Side-chain replacements in a minibinder against a Paenibacillus hydrolase

The target was a cell wall-associated NlpC family hydrolase from Paenibacillus.

Target sequence: MNQVLGTPYLWGGTTKAGFDCSGFILYVLKKFNVDDLPRTSQSQAKVGTPVAKENLRSGDLVFFNTFGNGISHAGIYLGDDQFAHSSSSKGVSISKLSERYYKDRYVTARRVVDKESYLSMVN

Starting binder sequence: MSESEVREEKRLRKAILRAIVEFLRARKEGDKKKIRKARRRLKKYYRRGRKFAKENPGVSEDLKFRIEFMKFLLEDFAQ

Modelled complex:
């Protein structure tokens, strides 16, 4: 019986069973009515509108070249230099764009949540 | 929004992000007491954020995203 604990366990447990980086993005952005993102980080980096690093806001997607052969990692910018992401070894965590590892590997950012989605978030 | 409401939103955005970070950090540590405390703070700022956004329809999309991200954490990361 994987009731409530089964669902949070997948998010906080082994990311091989729960999320890779692009799967985390798909899951989160579905909550914002963005249902049509492609499965891979390489393809996700081509969707929406490009965003300059200085214009990042919460919800923008950030993309990295971690292997040296193109985009291979992605996350969701949360503000104040911080982004959320999922890796197979650590699950969902927060890192800073200014950390040398991510700073040196940063490629691009994309805005995929439109203004209409935010307008409909009235509670 | 007035200047005072803009300043209030800026303070709220910072507090919300801190609550998110503290919650995820507590979950990584696995300390049930710290997780419960961080979850209470997350609930507190989720309620404050929702109230502020209802009272101020012109709040930034940044704040709206952070509020919905807290909702995601509260619903999908129950512990």
């Amino acid at each position: 019986m994987n009731q409530v604990l089964g669902t949070p366990y997948l998010w906080g447990g082994t990311t091989k069973a729960g999320f890779d980086c692009s799967g985390f993005i798909l899951y989160v952005l579905k909550k914002f009515n963005v249902d049509d993102l492609p499965r891979t980080s390489q393809s996700q980096a081509k969707v929406g509108t490009p965003v300059a690093k200085e214009n990042l806001r919460s919800g923008d997607l950030v993309f990295f070249n971690t292997f040296g052969n193109g985009i291979s990692h992605a996350g969701i910018y949360l503000g104040d230099d911080q982004f959320a992401h999922s890796s197979s070894s650590k699950g969902v965590s927060i890192s800073k764009l200014s950390e040398r590892y991510y700073k040196d590997r940063y490629v691009t950012a994309r805005r995929v949540v439109d203004k209409e989605s935010y307008l409909s978030m009235v509670n | 929004m007035s200047e005072s409401e803009v300043r209030e939103e800026k303070r709220l955005r910072k507090a919300i992000l801190r609550a998110i970070v503290e919650f995820l950090r507590a979950r990584k540590e696995g300390d049930k007491k710290k997780i419960r405390k961080a979850r209470r703070r997350l609930k507190k700022y989720y309620r404050r954020g929702r109230k502020f956004a209802k009272e101020n329809p012109g709040v930034s999309e940044d704040l709206k995203f952070r509020i919905e991200f807290m909702k995601f954490l509260l619903e999908d990361f129950a512990q």

All structures and binding effects described here were computed, and none was measured.

The first candidate altered the binder by F65N, and its predicted grip on the target was greatly loosened. In the starting design, which served as the working design, F65 on the binder's third helix rested against target F32, S58, G59, I76 and Y118. With asparagine there, no reliable bound arrangement emerged. A short polar amide was probably a poor substitute for a ring in this largely hydrophobic pocket.

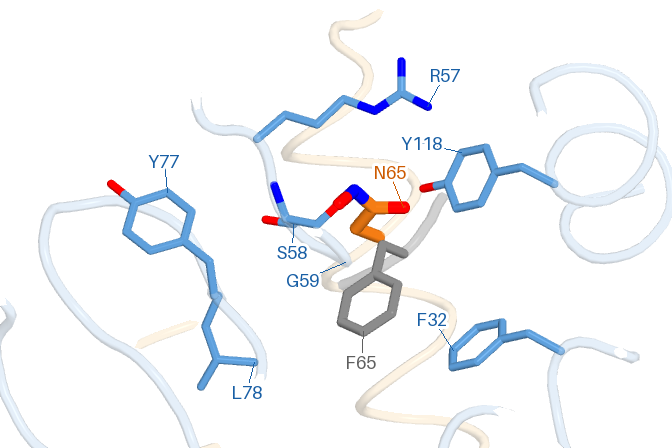
F65N near target F32, S58, L78 and Y118, with the old side chain gray, the new one orange and target residues blue. Only one of the repeated predictions is pictured each time, with dashes for its possible hydrogen bonds; the description keeps to bonds found in a majority of the models.

The next candidate modeled L24Q, which appeared to impair binding. Binder L24, on the first helix, had touched target I94. Glutamine kept that contact and reached target L5, while binder E61 lost its salt bridge to target R57. Placing an amide among nonpolar neighbors may have cost more than the added contact returned. The replacement was dropped.

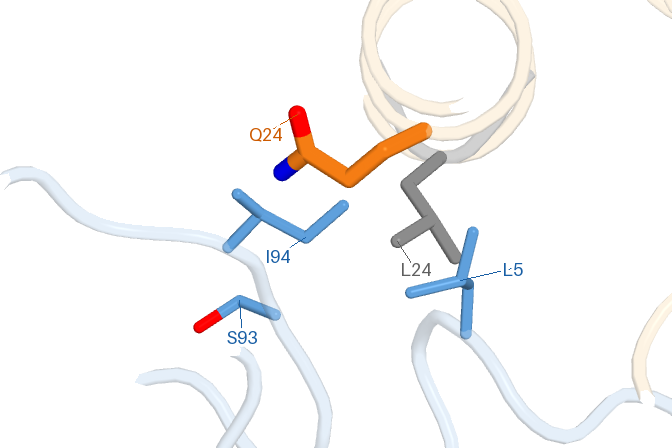
L24Q beside target L5, S93 and I94.

Grafting F65G onto the working design sharply loosened its predicted grip. Glycine removed the side chain that had lain between target F32, I76 and Y118, and the complex could not be placed with confidence. Glycine also destabilizes helices, but together with the asparagine result this pointed to the missing ring. F65 stayed.

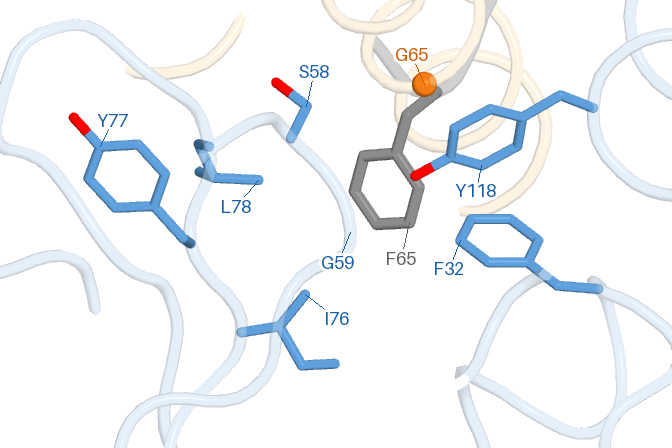
F65G among target F32, G59, I76 and Y118.

Versus the working design, a candidate with L17Q, E61W and D62T was predicted to bind far worse. On the first helix, Q17 traded leucine's contacts with target L78, G79 and D80 for a hydrogen bond to target Q82. On the third, W61 stayed against target R57 and Y118 and formed a backbone hydrogen bond to Y118, but gave up the R57 salt bridge. T62 lost aspartate's hydrogen bond to target S58. Elsewhere, binder F65 slipped away from target Y118. The damage could not be assigned to any one replacement, and none was kept.

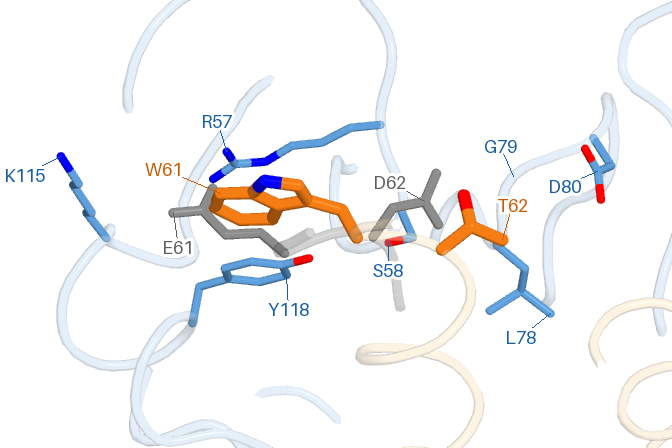
E61W and D62T near target R57, S58, L78 and Y118.

Carrying R48K, E61D and E68A, the modeled complex appeared about as stable as the working design's. Binder position 48, on the second helix, had no lasting target contact with either side chain. D61 preserved the salt bridge to target R57, and A68 still touched target F32 and M121, suggesting that glutamate's carboxylate had added little there. The working design was left unchanged.

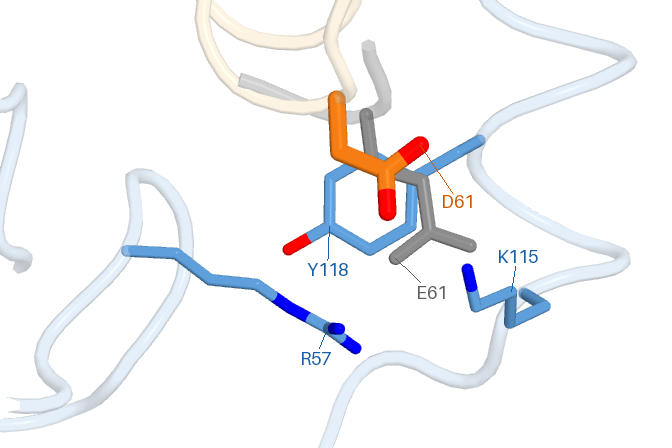
E61D beside target R57, K115 and Y118.

The binder was then altered by K64F, F65L and F72L, and its computed grip became much weaker. F64 added target V122 to lysine's contact with Y118, and L72 retained phenylalanine's contacts with target Y27, V28 and K31. L65 still met target F32, S58 and Y118 but no longer reached G59 or I76. An underfilled pocket at 65 would fit the earlier results, although the replacements were not separated. All were discarded.

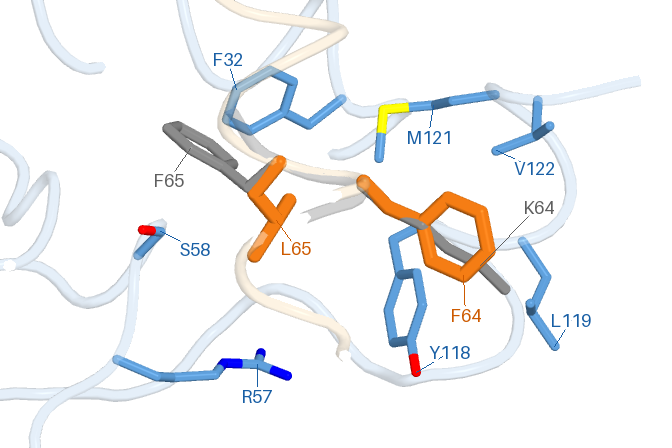
F65L and K64F near target F32, S58, Y118 and V122.

Modeled alone, K64V appeared to leave binding essentially unaffected. Valine kept lysine's contact with target Y118 and added V122, while binder F72 picked up target F24. The extra contacts brought no clear benefit, and the positive charge at 64 seemed dispensable. Valine was not adopted.

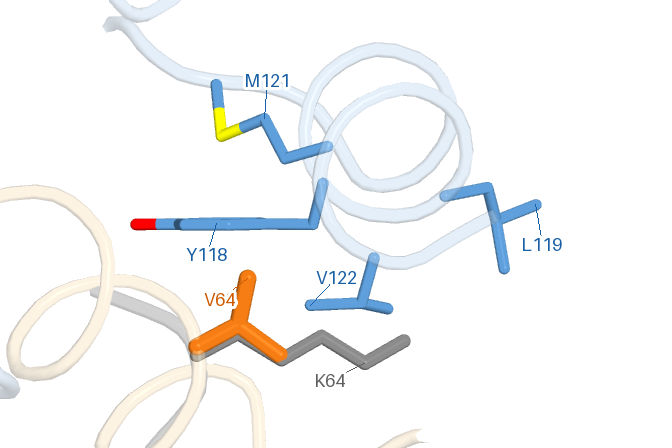
K64V beside target Y118, L119, M121 and V122.

Adding I20Y, R50T and F65S to the working design severely weakened its predicted hold. Binder I20 had only grazed target L78, and binder R50 had only grazed target N123, whereas F65 had been well enclosed. No dependable bound model was obtained. Losing the ring to a small polar serine was the likeliest cause, given the single replacements at 65, though the other changes may have contributed. The candidate was set aside.

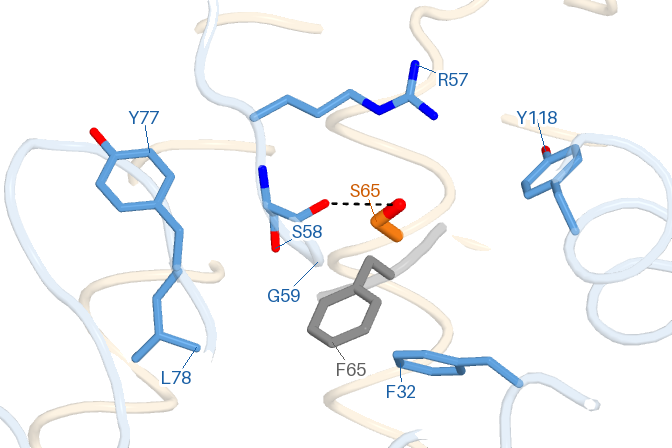
F65S among target F32, S58, G59 and Y118.

Against the working design, the combination of E61D, K64R and R66K was expected to bind about equally well. Each replacement conserved charge. D61 kept the salt bridge to target R57 and added one to K115, R64 stayed against target Y118, and K66 reproduced arginine's hydrogen bonds to target S58 and the L78 backbone. The similar chemistry plausibly explained the similar result, and nothing was carried forward.

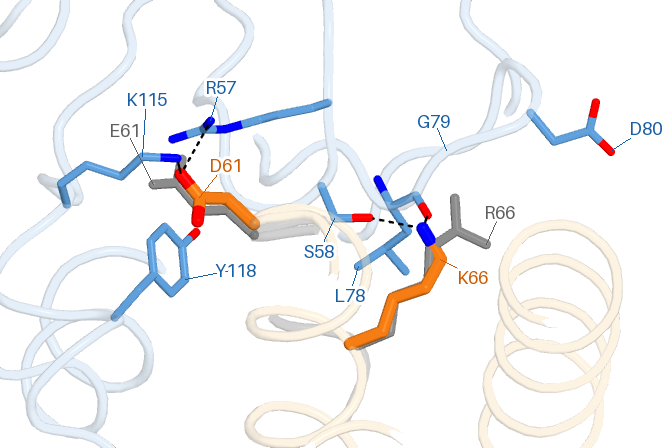
E61D and R66K near target R57, S58, L78 and K115.

With E61K, K64H and F69H, the predicted complex was far less stable than before. Binder E61 had paired with target R57, K64 had touched target Y118, and F69 had rested on target V28 and L78. The candidate had no trustworthy bound structure from which to read new contacts. Either the charge reversal or a more polar ring on the hydrophobic patch could have mattered, and the set was rejected.

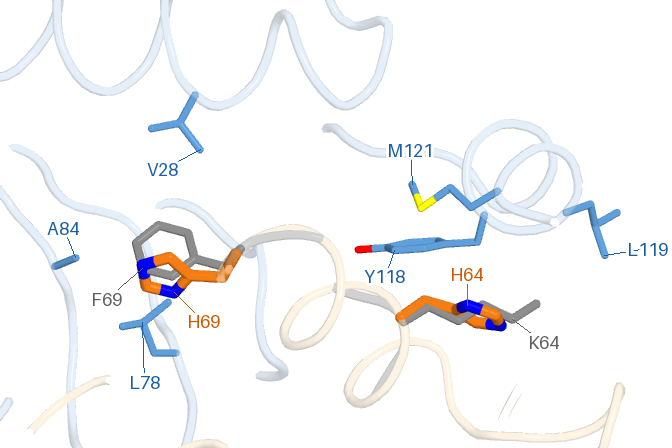
F69H and K64H overlaid on the working design's pose, near target V28, L78, A84 and Y118.

Another candidate introduced R50Q, F65E and D76L, which greatly reduced the predicted grip. Binder R50 had been marginal, but D76 had made a hydrogen bond to target Y27 and a salt bridge to K31, neither possible for leucine. No convincing complex formed. Burying a carboxylate in place of F65 was probably costly enough on its own, so the importance of D76 remained uncertain. The working design stood.

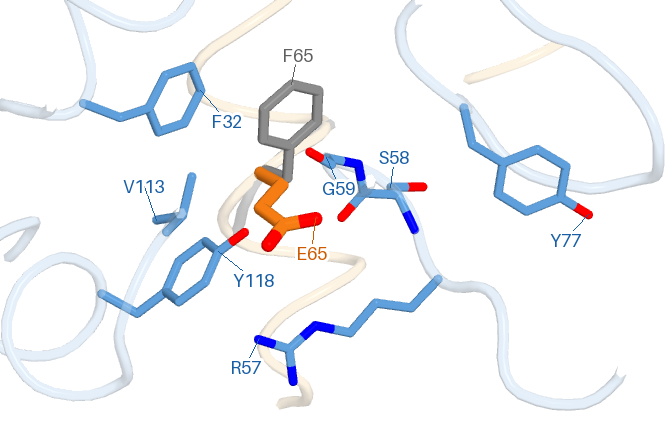
F65E overlaid on the working design's pose, among target F32, S58, G59 and Y118.

The single replacement F69R was modeled next and appeared to impair binding severely. The contacts of binder F69 with target V28 and L78 gave way to a complex with no well-defined arrangement. This nonpolar patch presumably could not accommodate a charged side chain, which also made F69H a stronger suspect in the earlier combination. F69 was retained.

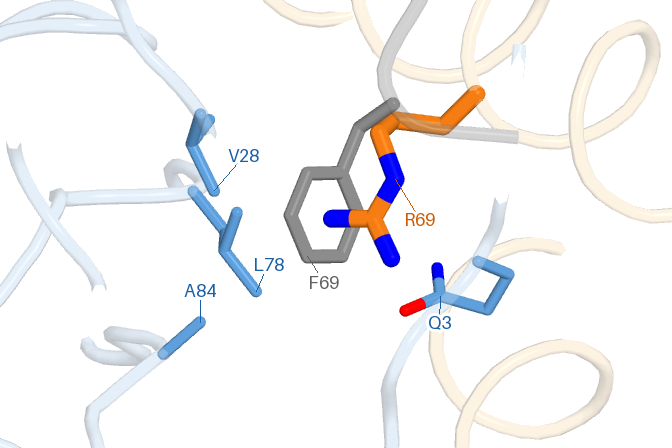
F69R near target Q3, V28, L78 and A84.

Grafting on V21L, K64V and A78M loosened the working design's predicted grip. Binder L21, on the first helix, added target Q82 to valine's contact with I94. V64 touched target Y118 and V122 as it had when tried alone, and binder position 78, in the tail, stayed clear of the target. Meanwhile binder F65 lost target I76, and F69 shifted from target V28 toward F32. Since K64V alone had been neutral, the larger residue at 21 may have nudged these rings out of place, though that was not isolated. None was kept.

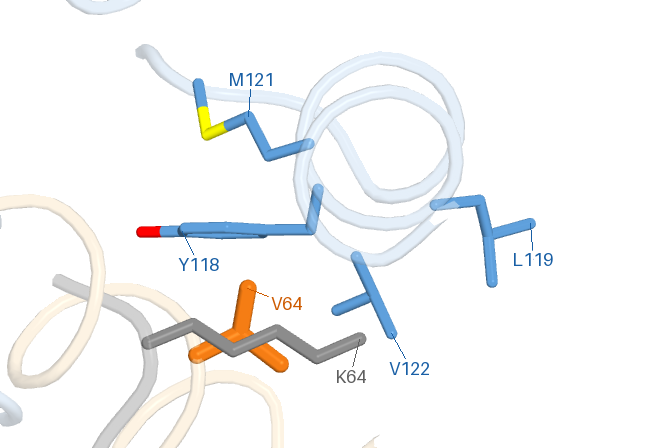
K64V near target Y118, L119, M121 and V122.

Versus the working design, K64E was predicted to bind about as well. Glutamate touched target Y118 just as lysine had, and binder D62 gained contact with target R57. Tolerance of a charge reversal suggested that position 64 lay at the exposed rim of the interface. The replacement was not taken up.

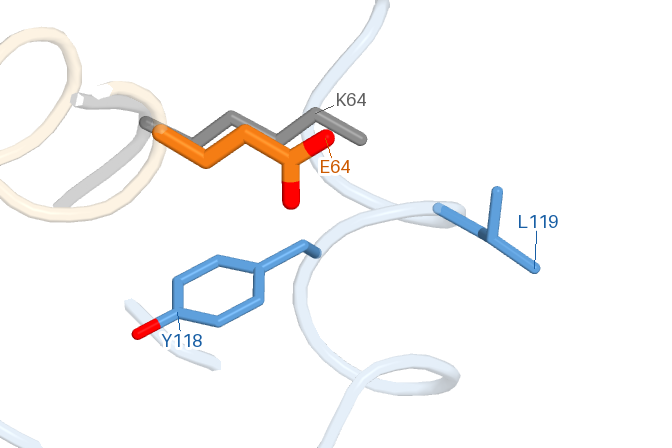
K64E beside target Y118 and L119.

Carrying K14Y, K64R and E68R, the modeled complex appeared more stable than the working design's. Y14, on the binder's first helix, only brushed target D80, as lysine had. R64 extended beyond target Y118 to L119 and V122. R68 kept glutamate's contacts with target F32 and M121 and added a hydrogen bond to the K31 backbone. Binder F65 also gained target L78 and M121, although binder R66 lost its hydrogen bond to S58. Arginine can lay its long stem over a nonpolar surface while its tip bonds to a carbonyl, which may explain the gain, but no replacement could be credited alone. This candidate became the working design.

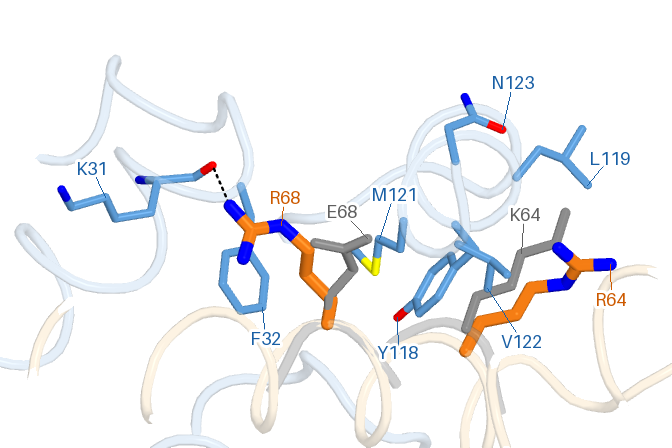
K64R and E68R near target K31, F32, Y118, L119, M121 and V122.

This new binder was altered by E61R, and its predicted grip remained about the same. Glutamate had touched target R57 and Y118, by now without a salt bridge. Arginine kept both contacts and reached target K115, bringing its positive charge close to R57 and K115. Exposure to water may have softened the repulsion. The result made E61K a less likely cause of the earlier collapse, and E61 stayed.

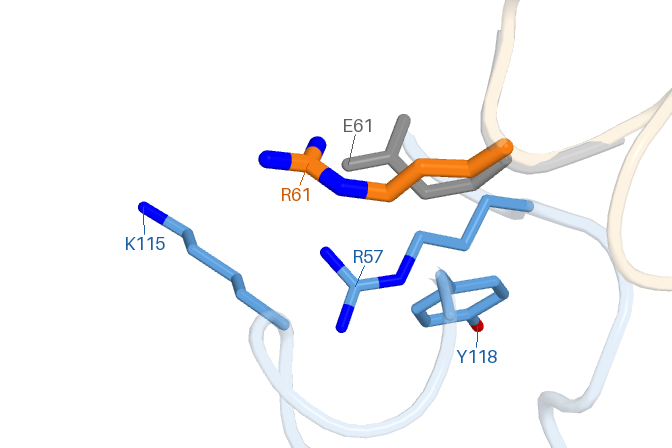
E61R beside target R57, K115 and Y118.

Modeling R64S appeared to leave binding unaffected. Serine kept target Y118 but lost arginine's reach to L119 and V122, while binder I67 moved into contact with V122. The long side chain at 64 therefore seemed unnecessary for the preceding gain, leaving E68R as the more plausible source, though it was never tried alone. R64 remained in place.

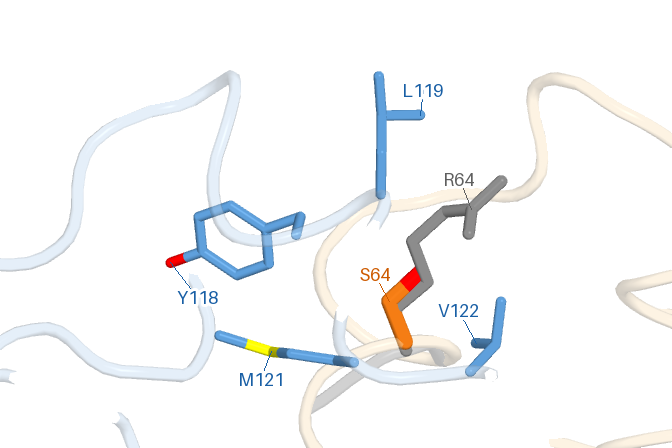
R64S near target Y118, L119, M121 and V122.

Grafting L24A onto the working design improved its predicted grip. Binder L24 had been touching target V92 and I94, whereas alanine touched W11 and I94. Binder F77 also came against target W11 and binder D62 against R57, while binder L17 lost target Q82. A small, nonpolar, helix-favoring residue may have let the binder settle closer to W11, consistent with the poorer showing of the longer, polar glutamine. L24A was carried forward.

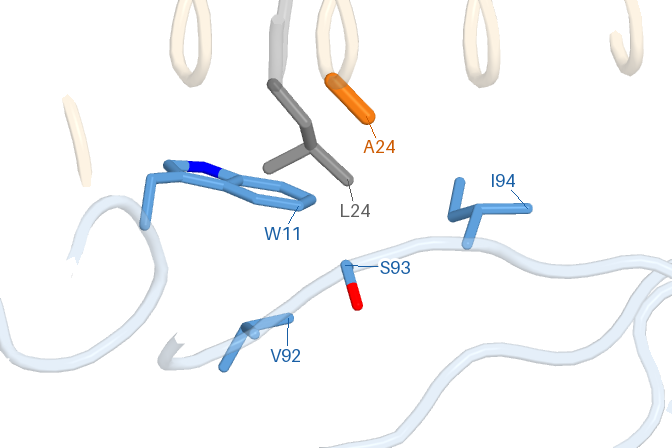
L24A beside target W11, V92, S93 and I94.

Versus this updated working design, E61D was predicted to bind about equally well. Where glutamate had simply touched target R57 and Y118, aspartate formed salt bridges with R57 and K115 and stayed against Y118. Binder R64, however, came near the like charge of target K115. As with the other results at 61, charge pairing seemed to count for little, and the replacement was not adopted.

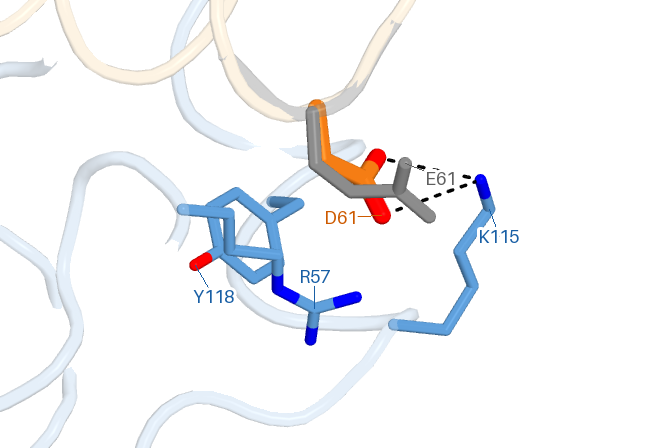
E61D near target R57, K115 and Y118.

The best design overall carried K14Y, L24A, K64R and E68R. It was predicted to bind far better than the starting design, with a confidently modeled interface.

Final binder sequence: MSESEVREEKRLRYAILRAIVEFARARKEGDKKKIRKARRRLKKYYRRGRKFAKENPGVSEDLRFRIRFMKFLLEDFAQ

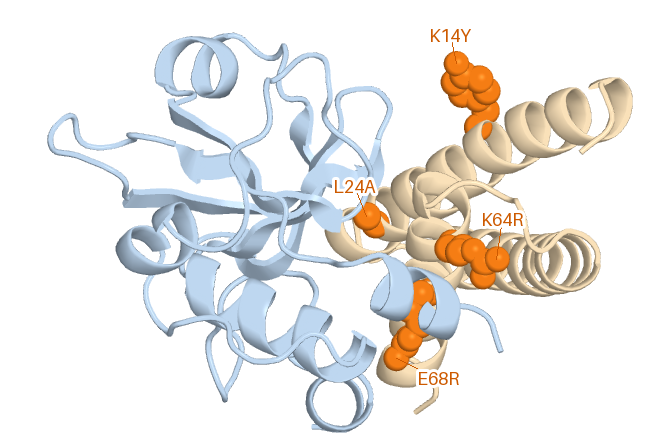
The whole final complex, with the target pale blue, the binder pale orange and side chains that differ from the start as orange spheres.

The predictions favored a binder anchored by aromatic side chains on its third helix. Binder F65 filled the pocket lined by target L29, F32, S58, G59, I76, L78, Y118 and M121, and binder F69 covered target V28, F32, L78 and A84. Every candidate that replaced either was predicted to be far worse, so smaller, polar or charged residues were the ones to avoid there. Binder F72, lying on target Y27, V28, K31 and F32, extended this hydrophobic strip, though it was never varied alone.

On the first helix, the models preferred nonpolar residues of modest size: alanine rather than leucine or glutamine at 24, facing target W11 and I94, and more tentatively valine at 21 and leucine at 17. Around the core, the favored design placed binder D62 and R66 against target S58, R68 against the target K31 backbone, and D76 against target Y27 and K31, although their separate contributions were not established. Binder positions 61 and 64 tolerated either charge, and added salt bridges or contacts there did not by themselves improve predicted binding.